The target was an HNH nuclease domain-containing protein from the PVC group, possibly a single domain of it, with this sequence: MYKHVLLDFQERKCFYCHDVLRGGIDVDHFIAWSRYPTDLGHNFVLAHPRCNNAKSDYLAAEQHLHKWAERNRLRSAELAERLRDANLPHENAASIRITEWAYEQVEKAHGQVWISDAEFQHLGVRWRELLVA

The starting design was an 81-residue minibinder: MPGLSDKRFDRLVAMVRRNPDLRRDPELAAELILIFFRAYGVDPREALRQFEEFLRRVPESVLSPETKAALLDAFAEELRQ

Structure prediction before any mutation:
Amino acid sequence: MYKHVLLDFQERKCFYCHDVLRGGIDVDHFIAWSRYPTDLGHNFVLAHPRCNNAKSDYLAAEQHLHKWAERNRLRSAELAERLRDANLPHENAASIRITEWAYEQVEKAHGQVWISDAEFQHLGVRWRELLVA
Amino acid sequence: MPGLSDKRFDRLVAMVRRNPDLRRDPELAAELILIFFRAYGVDPREALRQFEEFLRRVPESVLSPETKAALLDAFAEELRQ
Repeated sequence: MYKHVLLDFQERKCFYCHDVLRGGIDVDHFIAWSRYPTDLGHNFVLAHPRCNNAKSDYLAAEQHLHKWAERNRLRSAELAERLRDANLPHENAASIRITEWAYEQVEKAHGQVWISDAEFQHLGVRWRELLVA
Repeated sequence: MPGLSDKRFDRLVAMVRRNPDLRRDPELAAELILIFFRAYGVDPREALRQFEEFLRRVPESVLSPETKAALLDAFAEELRQ
């Protein structure tokens, strides 16, 4: 169900690498299920299986967080309408709060965030600015 | 259904076990658990009872009786907002 909503919304491109989604398509938890076990529509993106597998349960780097936050802010009404029309659970404020909490945990641990493939970087000090509407 | 399934309770318990900050910060834990309840459609009138059930499912080795009491107080306050 989420796949159809997001496929059109992402113009049939992978959230992370921006290449066309052909063949296998994963519905990925932006904040992994293992970190917070809920299915809110604002927490889903579409990705190639290889991108999803490489990201695993790591948090995405700031460039991905920025895109996620902008999608949820700038296209909030359209995304909410599509999720509502499909009768899918969603709550943007809740998704943002969950994401903030997750990034706070990595910040406190001085951890890394996922860029692509096997590439990681340390979480920067200004990531919170990406979540502010 | 006005309440959470056993599986969903198990996932909340697992989340608390994996995240020490939730065990040390009752206000944060209350906020995140209320979000979980709302996402799964827990009736607000049942939320406190459901939270008490969640607390019964968490071993005292993970959350002491004192911490459970603090969490319950924080959750009740969160419901009033």

The site had two parts. One was the target's stretch from Trp33 to Leu40, where a helix gave way to a loop carrying Tyr36, Pro37 and Thr38. The other was a helical face presenting Ala94, Arg97, Ile98, Trp101 and Gln105. The binder met them mainly with its first and third helices. All the structures and binding changes that follow came from computation, and none was measured in a laboratory.

## Candidate 1

We begin with Asn19Lys and Asp21His, which together made predicted binding much weaker. The binder's Asn19, in a loop, had rested against the target's Trp101, while Asp21, in the second helix, had hydrogen-bonded to Trp101 and Gln105. The mutant could not be placed reliably on the target, and neither mutation could be blamed individually.

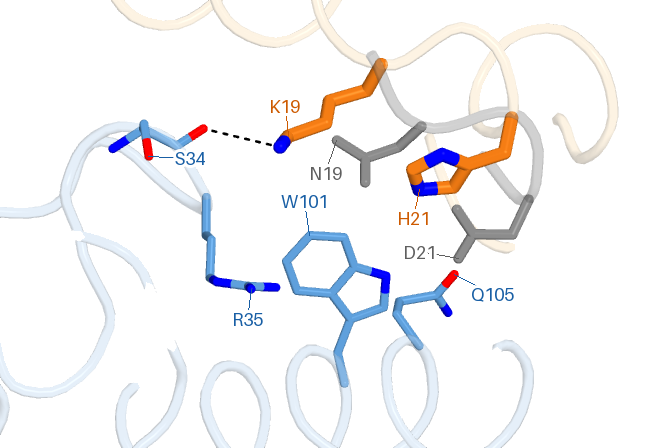
Asn19Lys and Asp21His near the target's Trp101 and Gln105, with old side chains gray, new ones orange and target residues blue. Only one of the repeated predictions is pictured each time, with dashes for its possible hydrogen bonds; only those that persist from model to model count as bonds in the text.

## Candidate 2

With Leu28Phe, predicted binding fell sharply. Leu28, in the binder's third helix, had lain against the target's Trp101. Phenylalanine left no dependable model of the complex, perhaps because its rigid ring was hard to fit beside the tryptophan.

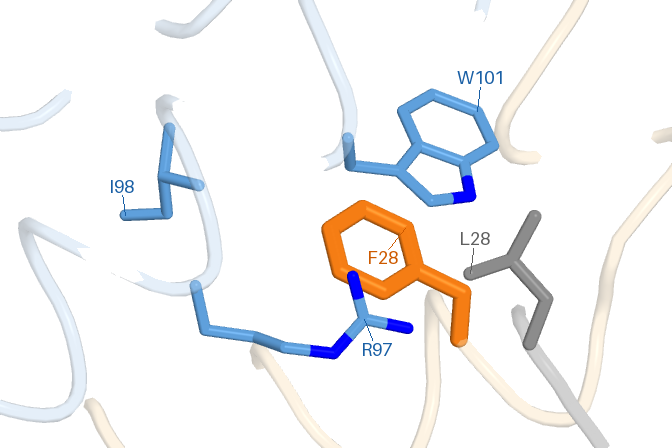
Leu28Phe beside the target's Arg97, Ile98 and Trp101.

## Candidate 3

Arg18His weakened predicted binding. From the binder's first helix, the long arginine had just grazed the target's Ser34, whereas histidine made no consistent contact. Reach may have mattered, though so faint a contact explained little.

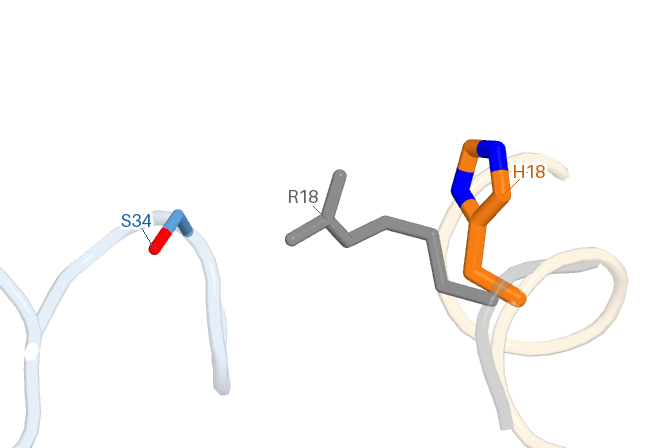
Arg18His near the target's Ser34.

## Candidate 4

Pairing Asp21Asn with Glu31Asp also gave weaker predicted binding. The neutral Asn21 kept a hydrogen bond to the target's Gln105 but lost the one to Trp101. In the third helix, the shorter Asp31 preserved the salt bridge to the target's Arg97 but no longer lay against it. Either loss could have been responsible.

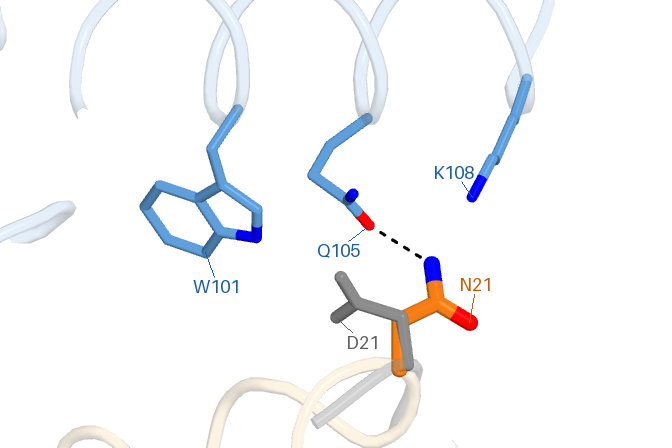
Asp21Asn with the target's Trp101, Gln105 and Lys108.

## Candidate 5

Asn19Asp, on its own, left predicted binding far weaker and the binder's position uncertain. The side chain kept nearly the same shape but gained a charge. Taken with the earlier lysine, this suggested that the spot against the target's Trp101 suited a neutral residue.

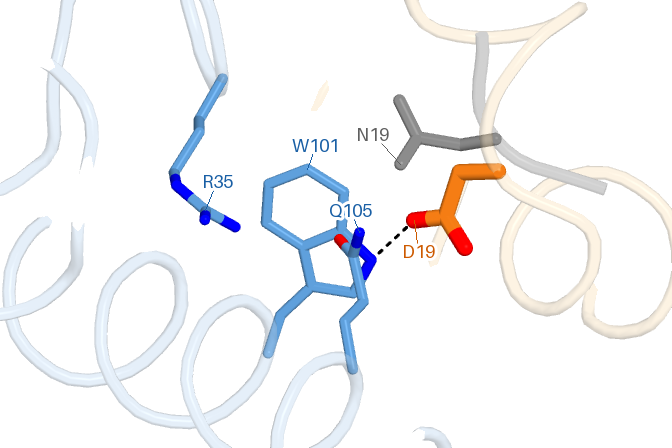
Asn19Asp near the target's Arg35, Trp101 and Gln105.

## Candidate 6

Next came Asp21Pro with Phe36Ile, and predicted binding was much weaker. Proline removed the group that had hydrogen-bonded to the target's Trp101 and Gln105. Isoleucine removed a third-helix ring that had covered the target's Tyr36 and Pro37. No trustworthy arrangement emerged, and the effects could not be separated.

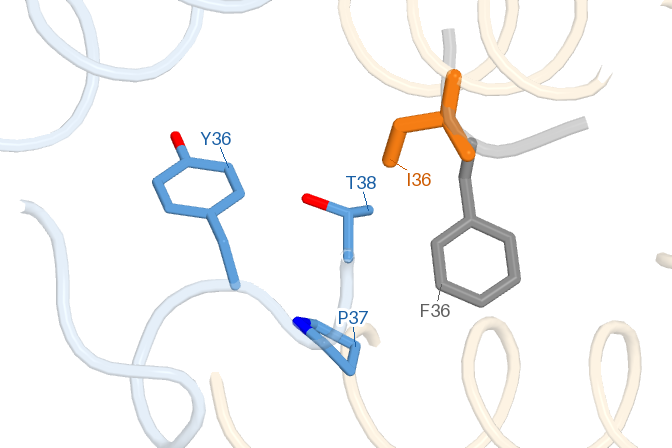
Phe36Ile opposite the target's Tyr36, Pro37 and Thr38.

## Candidate 7

Met15Trp made predicted binding stronger. Methionine, in the binder's first helix, had touched the target's Tyr36 and Pro37. Tryptophan kept those contacts, reached Trp101 and hydrogen-bonded to the backbone of Arg35. Its broad ring, with an NH to donate, apparently tied the two parts of the site together, although the binder's Leu22 lost contact with Trp101. This became the current lead.

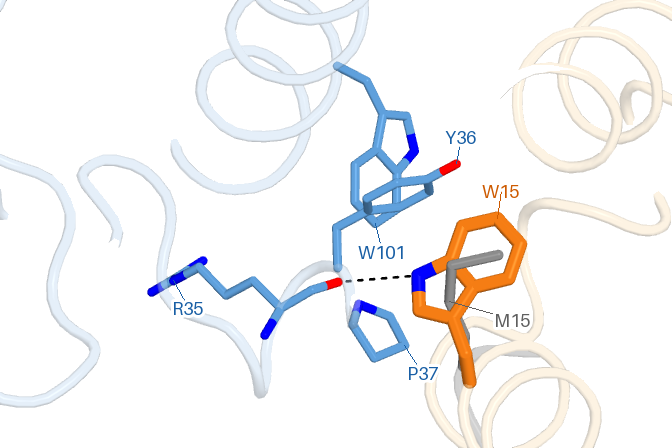
Met15Trp among the target's Arg35, Tyr36, Pro37 and Trp101.

## Candidate 8

Gly3Glu and Leu28Ile together strengthened predicted binding, and both were carried forward. Binder position 3, in a loop, had no lasting target contact before or after. Ile28 only brushed the target's Arg97 and Trp101, where leucine had sat against Trp101. The contacts did not explain the gain or reveal which mutation supplied it.

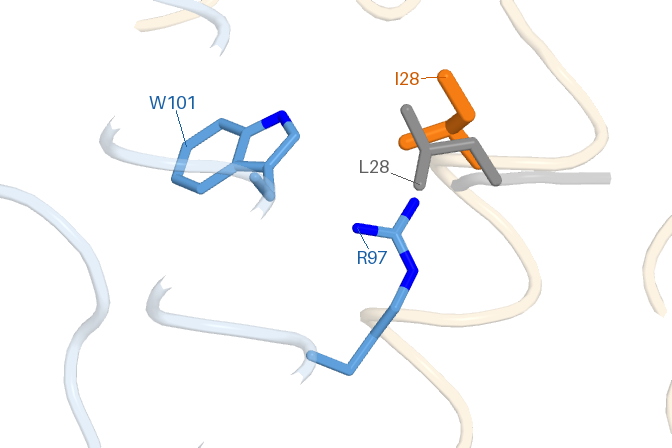
Leu28Ile beside the target's Arg97 and Trp101.

## Candidate 9

Predicted binding dropped steeply with Phe36Val. In the current lead, the binder's Phe36 lay against the target's Pro37 and Thr38, and its backbone hydrogen-bonded to Tyr36. Valine retained only the Thr38 contact, and the return of the binder's Leu22 to Trp101 did not compensate. Like isoleucine, valine is branched near the backbone and probably could not cover this loop as a ring did.

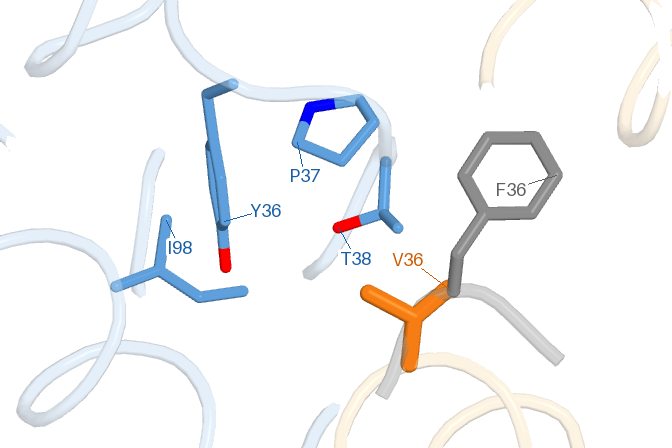
Phe36Val with the target's Tyr36, Pro37, Thr38 and Ile98.

## Candidate 10

Ile28Arg left predicted binding about the same, so isoleucine stayed. The flexible arginine lay along the target's Trp101 and formed a salt bridge with Glu104. However, it also brought positive charge close to the target's Arg97, which lost its contact with the binder's Ile35. The gains and costs may have cancelled.

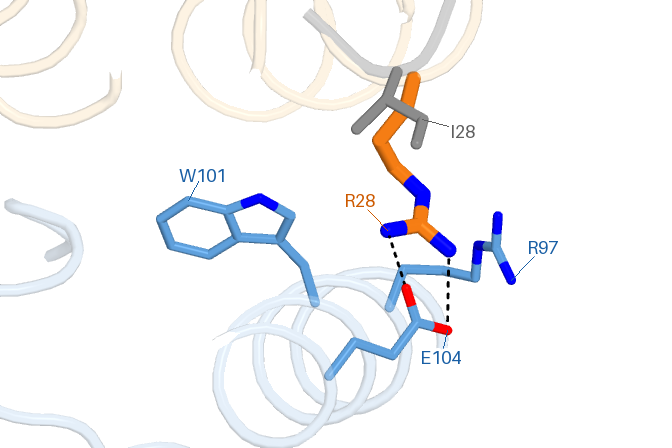
Ile28Arg among the target's Arg97, Trp101 and Glu104.

## Candidate 11

Arg11Leu brought stronger predicted binding and joined the current lead. From the binder's first helix, both side chains rested on the target's Trp33 and Pro37. With the partners unchanged, the likely explanation was chemical: leucine could cover these nonpolar rings without holding a charge against them.

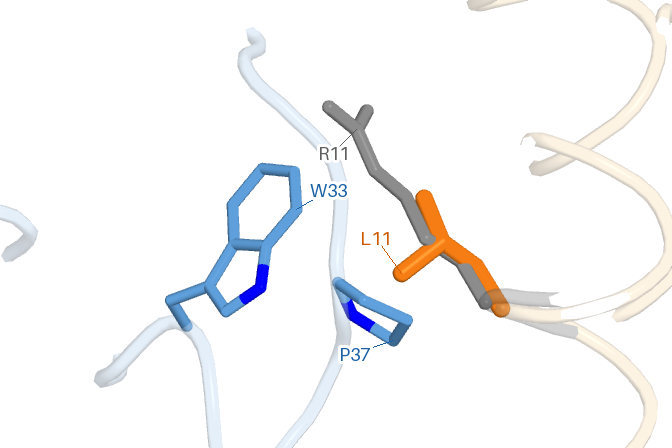
Arg11Leu against the target's Trp33 and Pro37.

## Candidate 12

Glu78Arg made essentially no difference to predicted binding and was not kept. It reversed a charge in the binder's fifth helix, where neither side chain engaged the target.

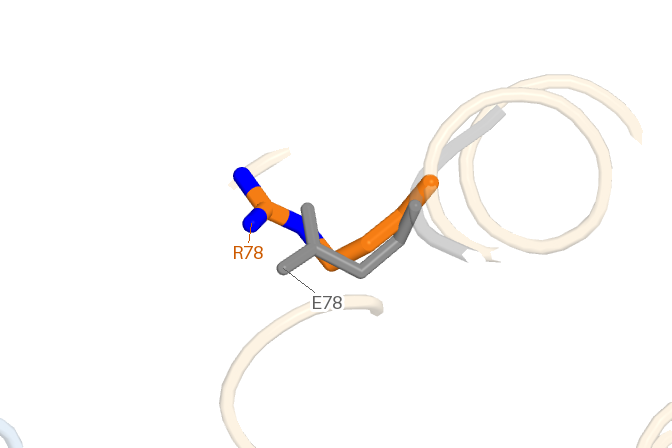
Glu78Arg, with no target residue close enough to be drawn.

## Candidate 13

Combining Trp15Leu and Ile35Asn made predicted binding far weaker. Leucine could not supply the tryptophan's hydrogen bond to the target's Arg35 backbone. Asparagine put a polar group where the binder's Ile35, in the third helix, had nestled against the target's Tyr36, Ala94, Arg97 and Ile98. Either might have sufficed to leave the complex without a reliable model.

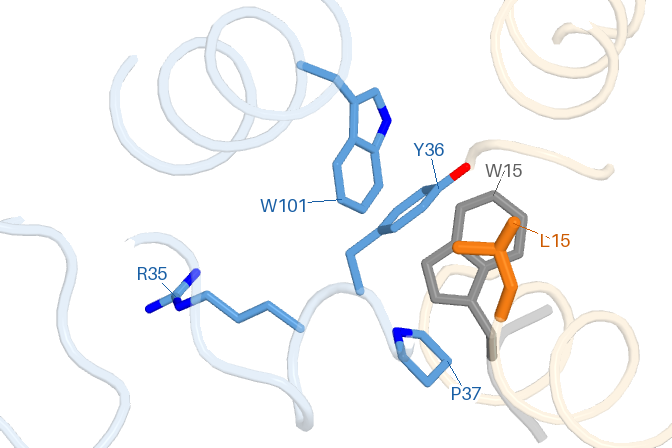
Trp15Leu near the target's Arg35, Tyr36, Pro37 and Trp101.

## Candidate 14

Under Glu31Asp and Ile35Val, predicted binding weakened. This time Asp31 kept both its salt bridge and its packing with the target's Arg97. The smaller Val35 no longer reached the target's Tyr36, and the binder's Leu32 lost touch with Ile98. Looser packing was a plausible cause, but neither shortening was tested alone.

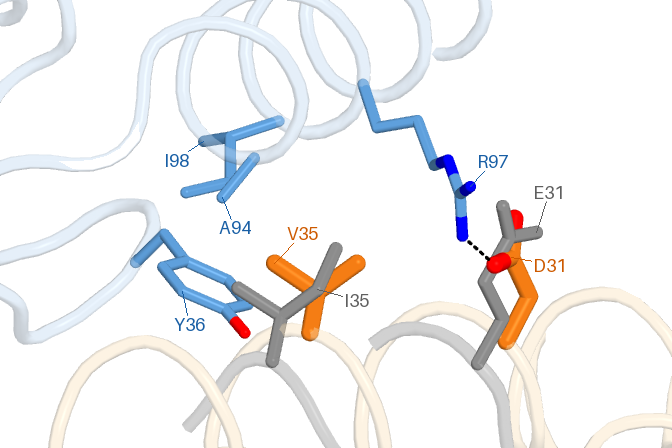
Ile35Val and Glu31Asp facing the target's Tyr36, Ala94, Arg97 and Ile98.

## Candidate 15

Trp15Met with Tyr40Glu lowered predicted binding. Methionine gave up the target's Trp101 and the hydrogen bond to Arg35. In the third helix, Glu40 lost the tyrosine's hydrogen bond to the target's Pro37 backbone and its contact with Thr38. The binder's Asp21 and Leu22 regained Gln105 and Trp101, respectively, without making up the difference. The result fit the earlier advantage of Trp15, though Glu40 may have contributed.

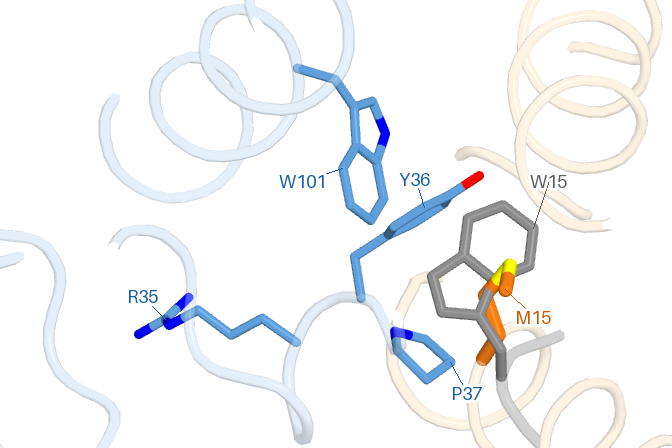
Trp15Met with the target's Arg35, Tyr36, Pro37 and Trp101.

## Candidate 16

Leu32Val cut predicted binding severely. Yet this third-helix residue still touched the target's Ile98 and Trp101, and its backbone still hydrogen-bonded to Tyr36. Elsewhere, the binder's Leu11 lost contact with Pro37. Valine may have filled the space poorly and shifted the binder, but the contacts hardly accounted for so large a drop.

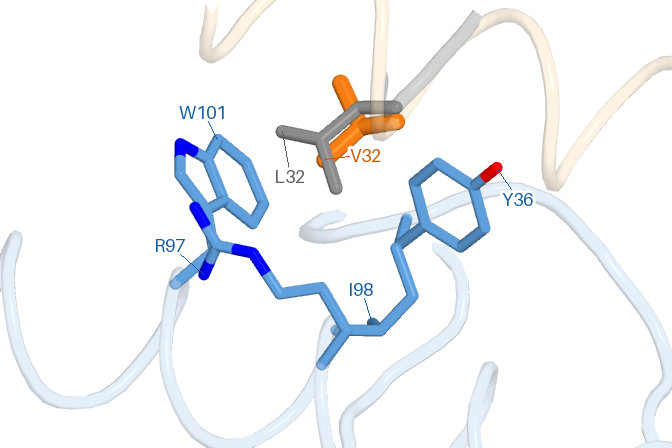
Leu32Val among the target's Tyr36, Arg97, Ile98 and Trp101.

## Candidate 17

Lys7Glu and Tyr40His yielded stronger predicted binding, and both entered the current lead. Binder position 7, in the first helix, held no stable target contact in either form. His40 merely skimmed the target's Pro37 and Thr38, giving up the tyrosine's hydrogen bond. That bond was evidently dispensable here, but the contacts left the gain unexplained, and neither mutation could claim it alone.

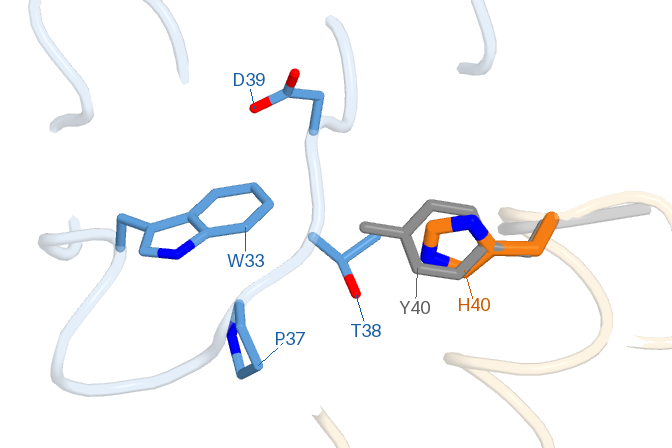
Tyr40His near the target's Trp33, Pro37, Thr38 and Asp39.

## Candidate 18

For Leu32Tyr, predicted binding was much weaker. Tyrosine kept the backbone hydrogen bond to the target's Tyr36 and added one to the backbone of Arg97. It packed against Arg97 and Trp101, but no longer against Tyr36 or Ile98. The binder's Phe36 gained contact with Tyr36, while Glu31 stopped packing against Arg97. With both a smaller and a larger residue faring badly, this space appeared to fit leucine closely.

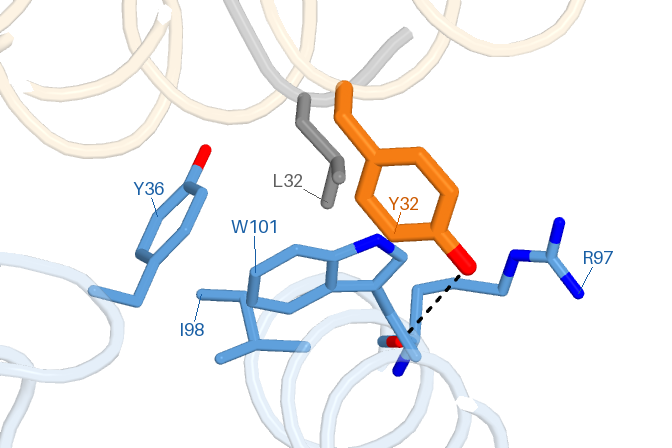
Leu32Tyr among the target's Tyr36, Arg97, Ile98 and Trp101.

## Candidate 19

Ser64Asp left predicted binding practically unchanged and was not adopted. The position lay in a binder loop, and neither residue made persistent contact with the target.

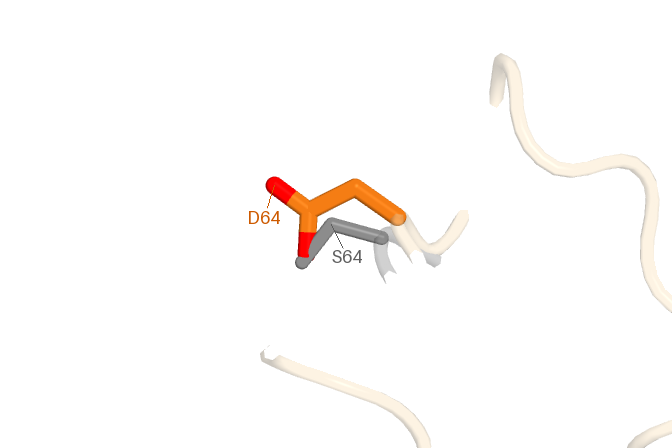
Ser64Asp, with no target residue near enough to be shown.

## The resulting design

The best design overall was candidate 17, carrying Gly3Glu, Lys7Glu, Arg11Leu, Met15Trp, Leu28Ile and Tyr40His. Its predicted binding was far stronger than the starting design's, and its interface was modelled with confidence.

Its sequence was: MPELSDERFDLLVAWVRRNPDLRRDPEIAAELILIFFRAHGVDPREALRQFEEFLRRVPESVLSPETKAALLDAFAEELRQ

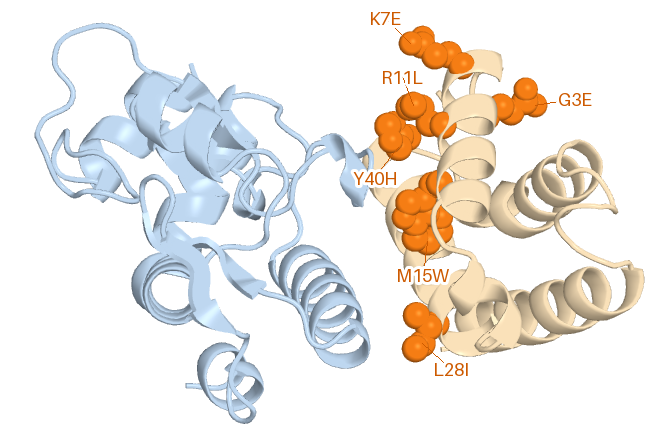
The final complex, with the target pale blue, the binder pale orange and side chains that differ from the start shown as orange spheres.

So what did this target want? On the binder's first helix, the predictions favored leucine at 11, over the target's Trp33 and Pro37, and tryptophan at 15, spanning Tyr36, Pro37 and Trp101 while hydrogen-bonding to the Arg35 backbone. They also preferred to keep Arg18, which ended up hydrogen-bonded to the target's Ser34 backbone, and a neutral Asn19 against Trp101.

On the third helix, they favored leucine at 32, among the target's Tyr36, Ile98 and Trp101, and phenylalanine at 36, over Pro37. Ile35, against the target's Ala94, Arg97 and Ile98, and Glu31, paired with Arg97, also seemed worth keeping, although they were only ever changed alongside other residues. The binder's Arg38 and Ala39, never varied, completed the modelled interface with a salt bridge to the target's Glu91 and packing against Leu40.

The predictions argued against phenylalanine at binder position 28, histidine at 18, a charge at 19, valine or tyrosine at 32, and small branched residues at 36. Overall, they favored well-fitted nonpolar side chains against the target's rings, and a new hydrogen bond or salt bridge was not enough when the neighboring packing suffered.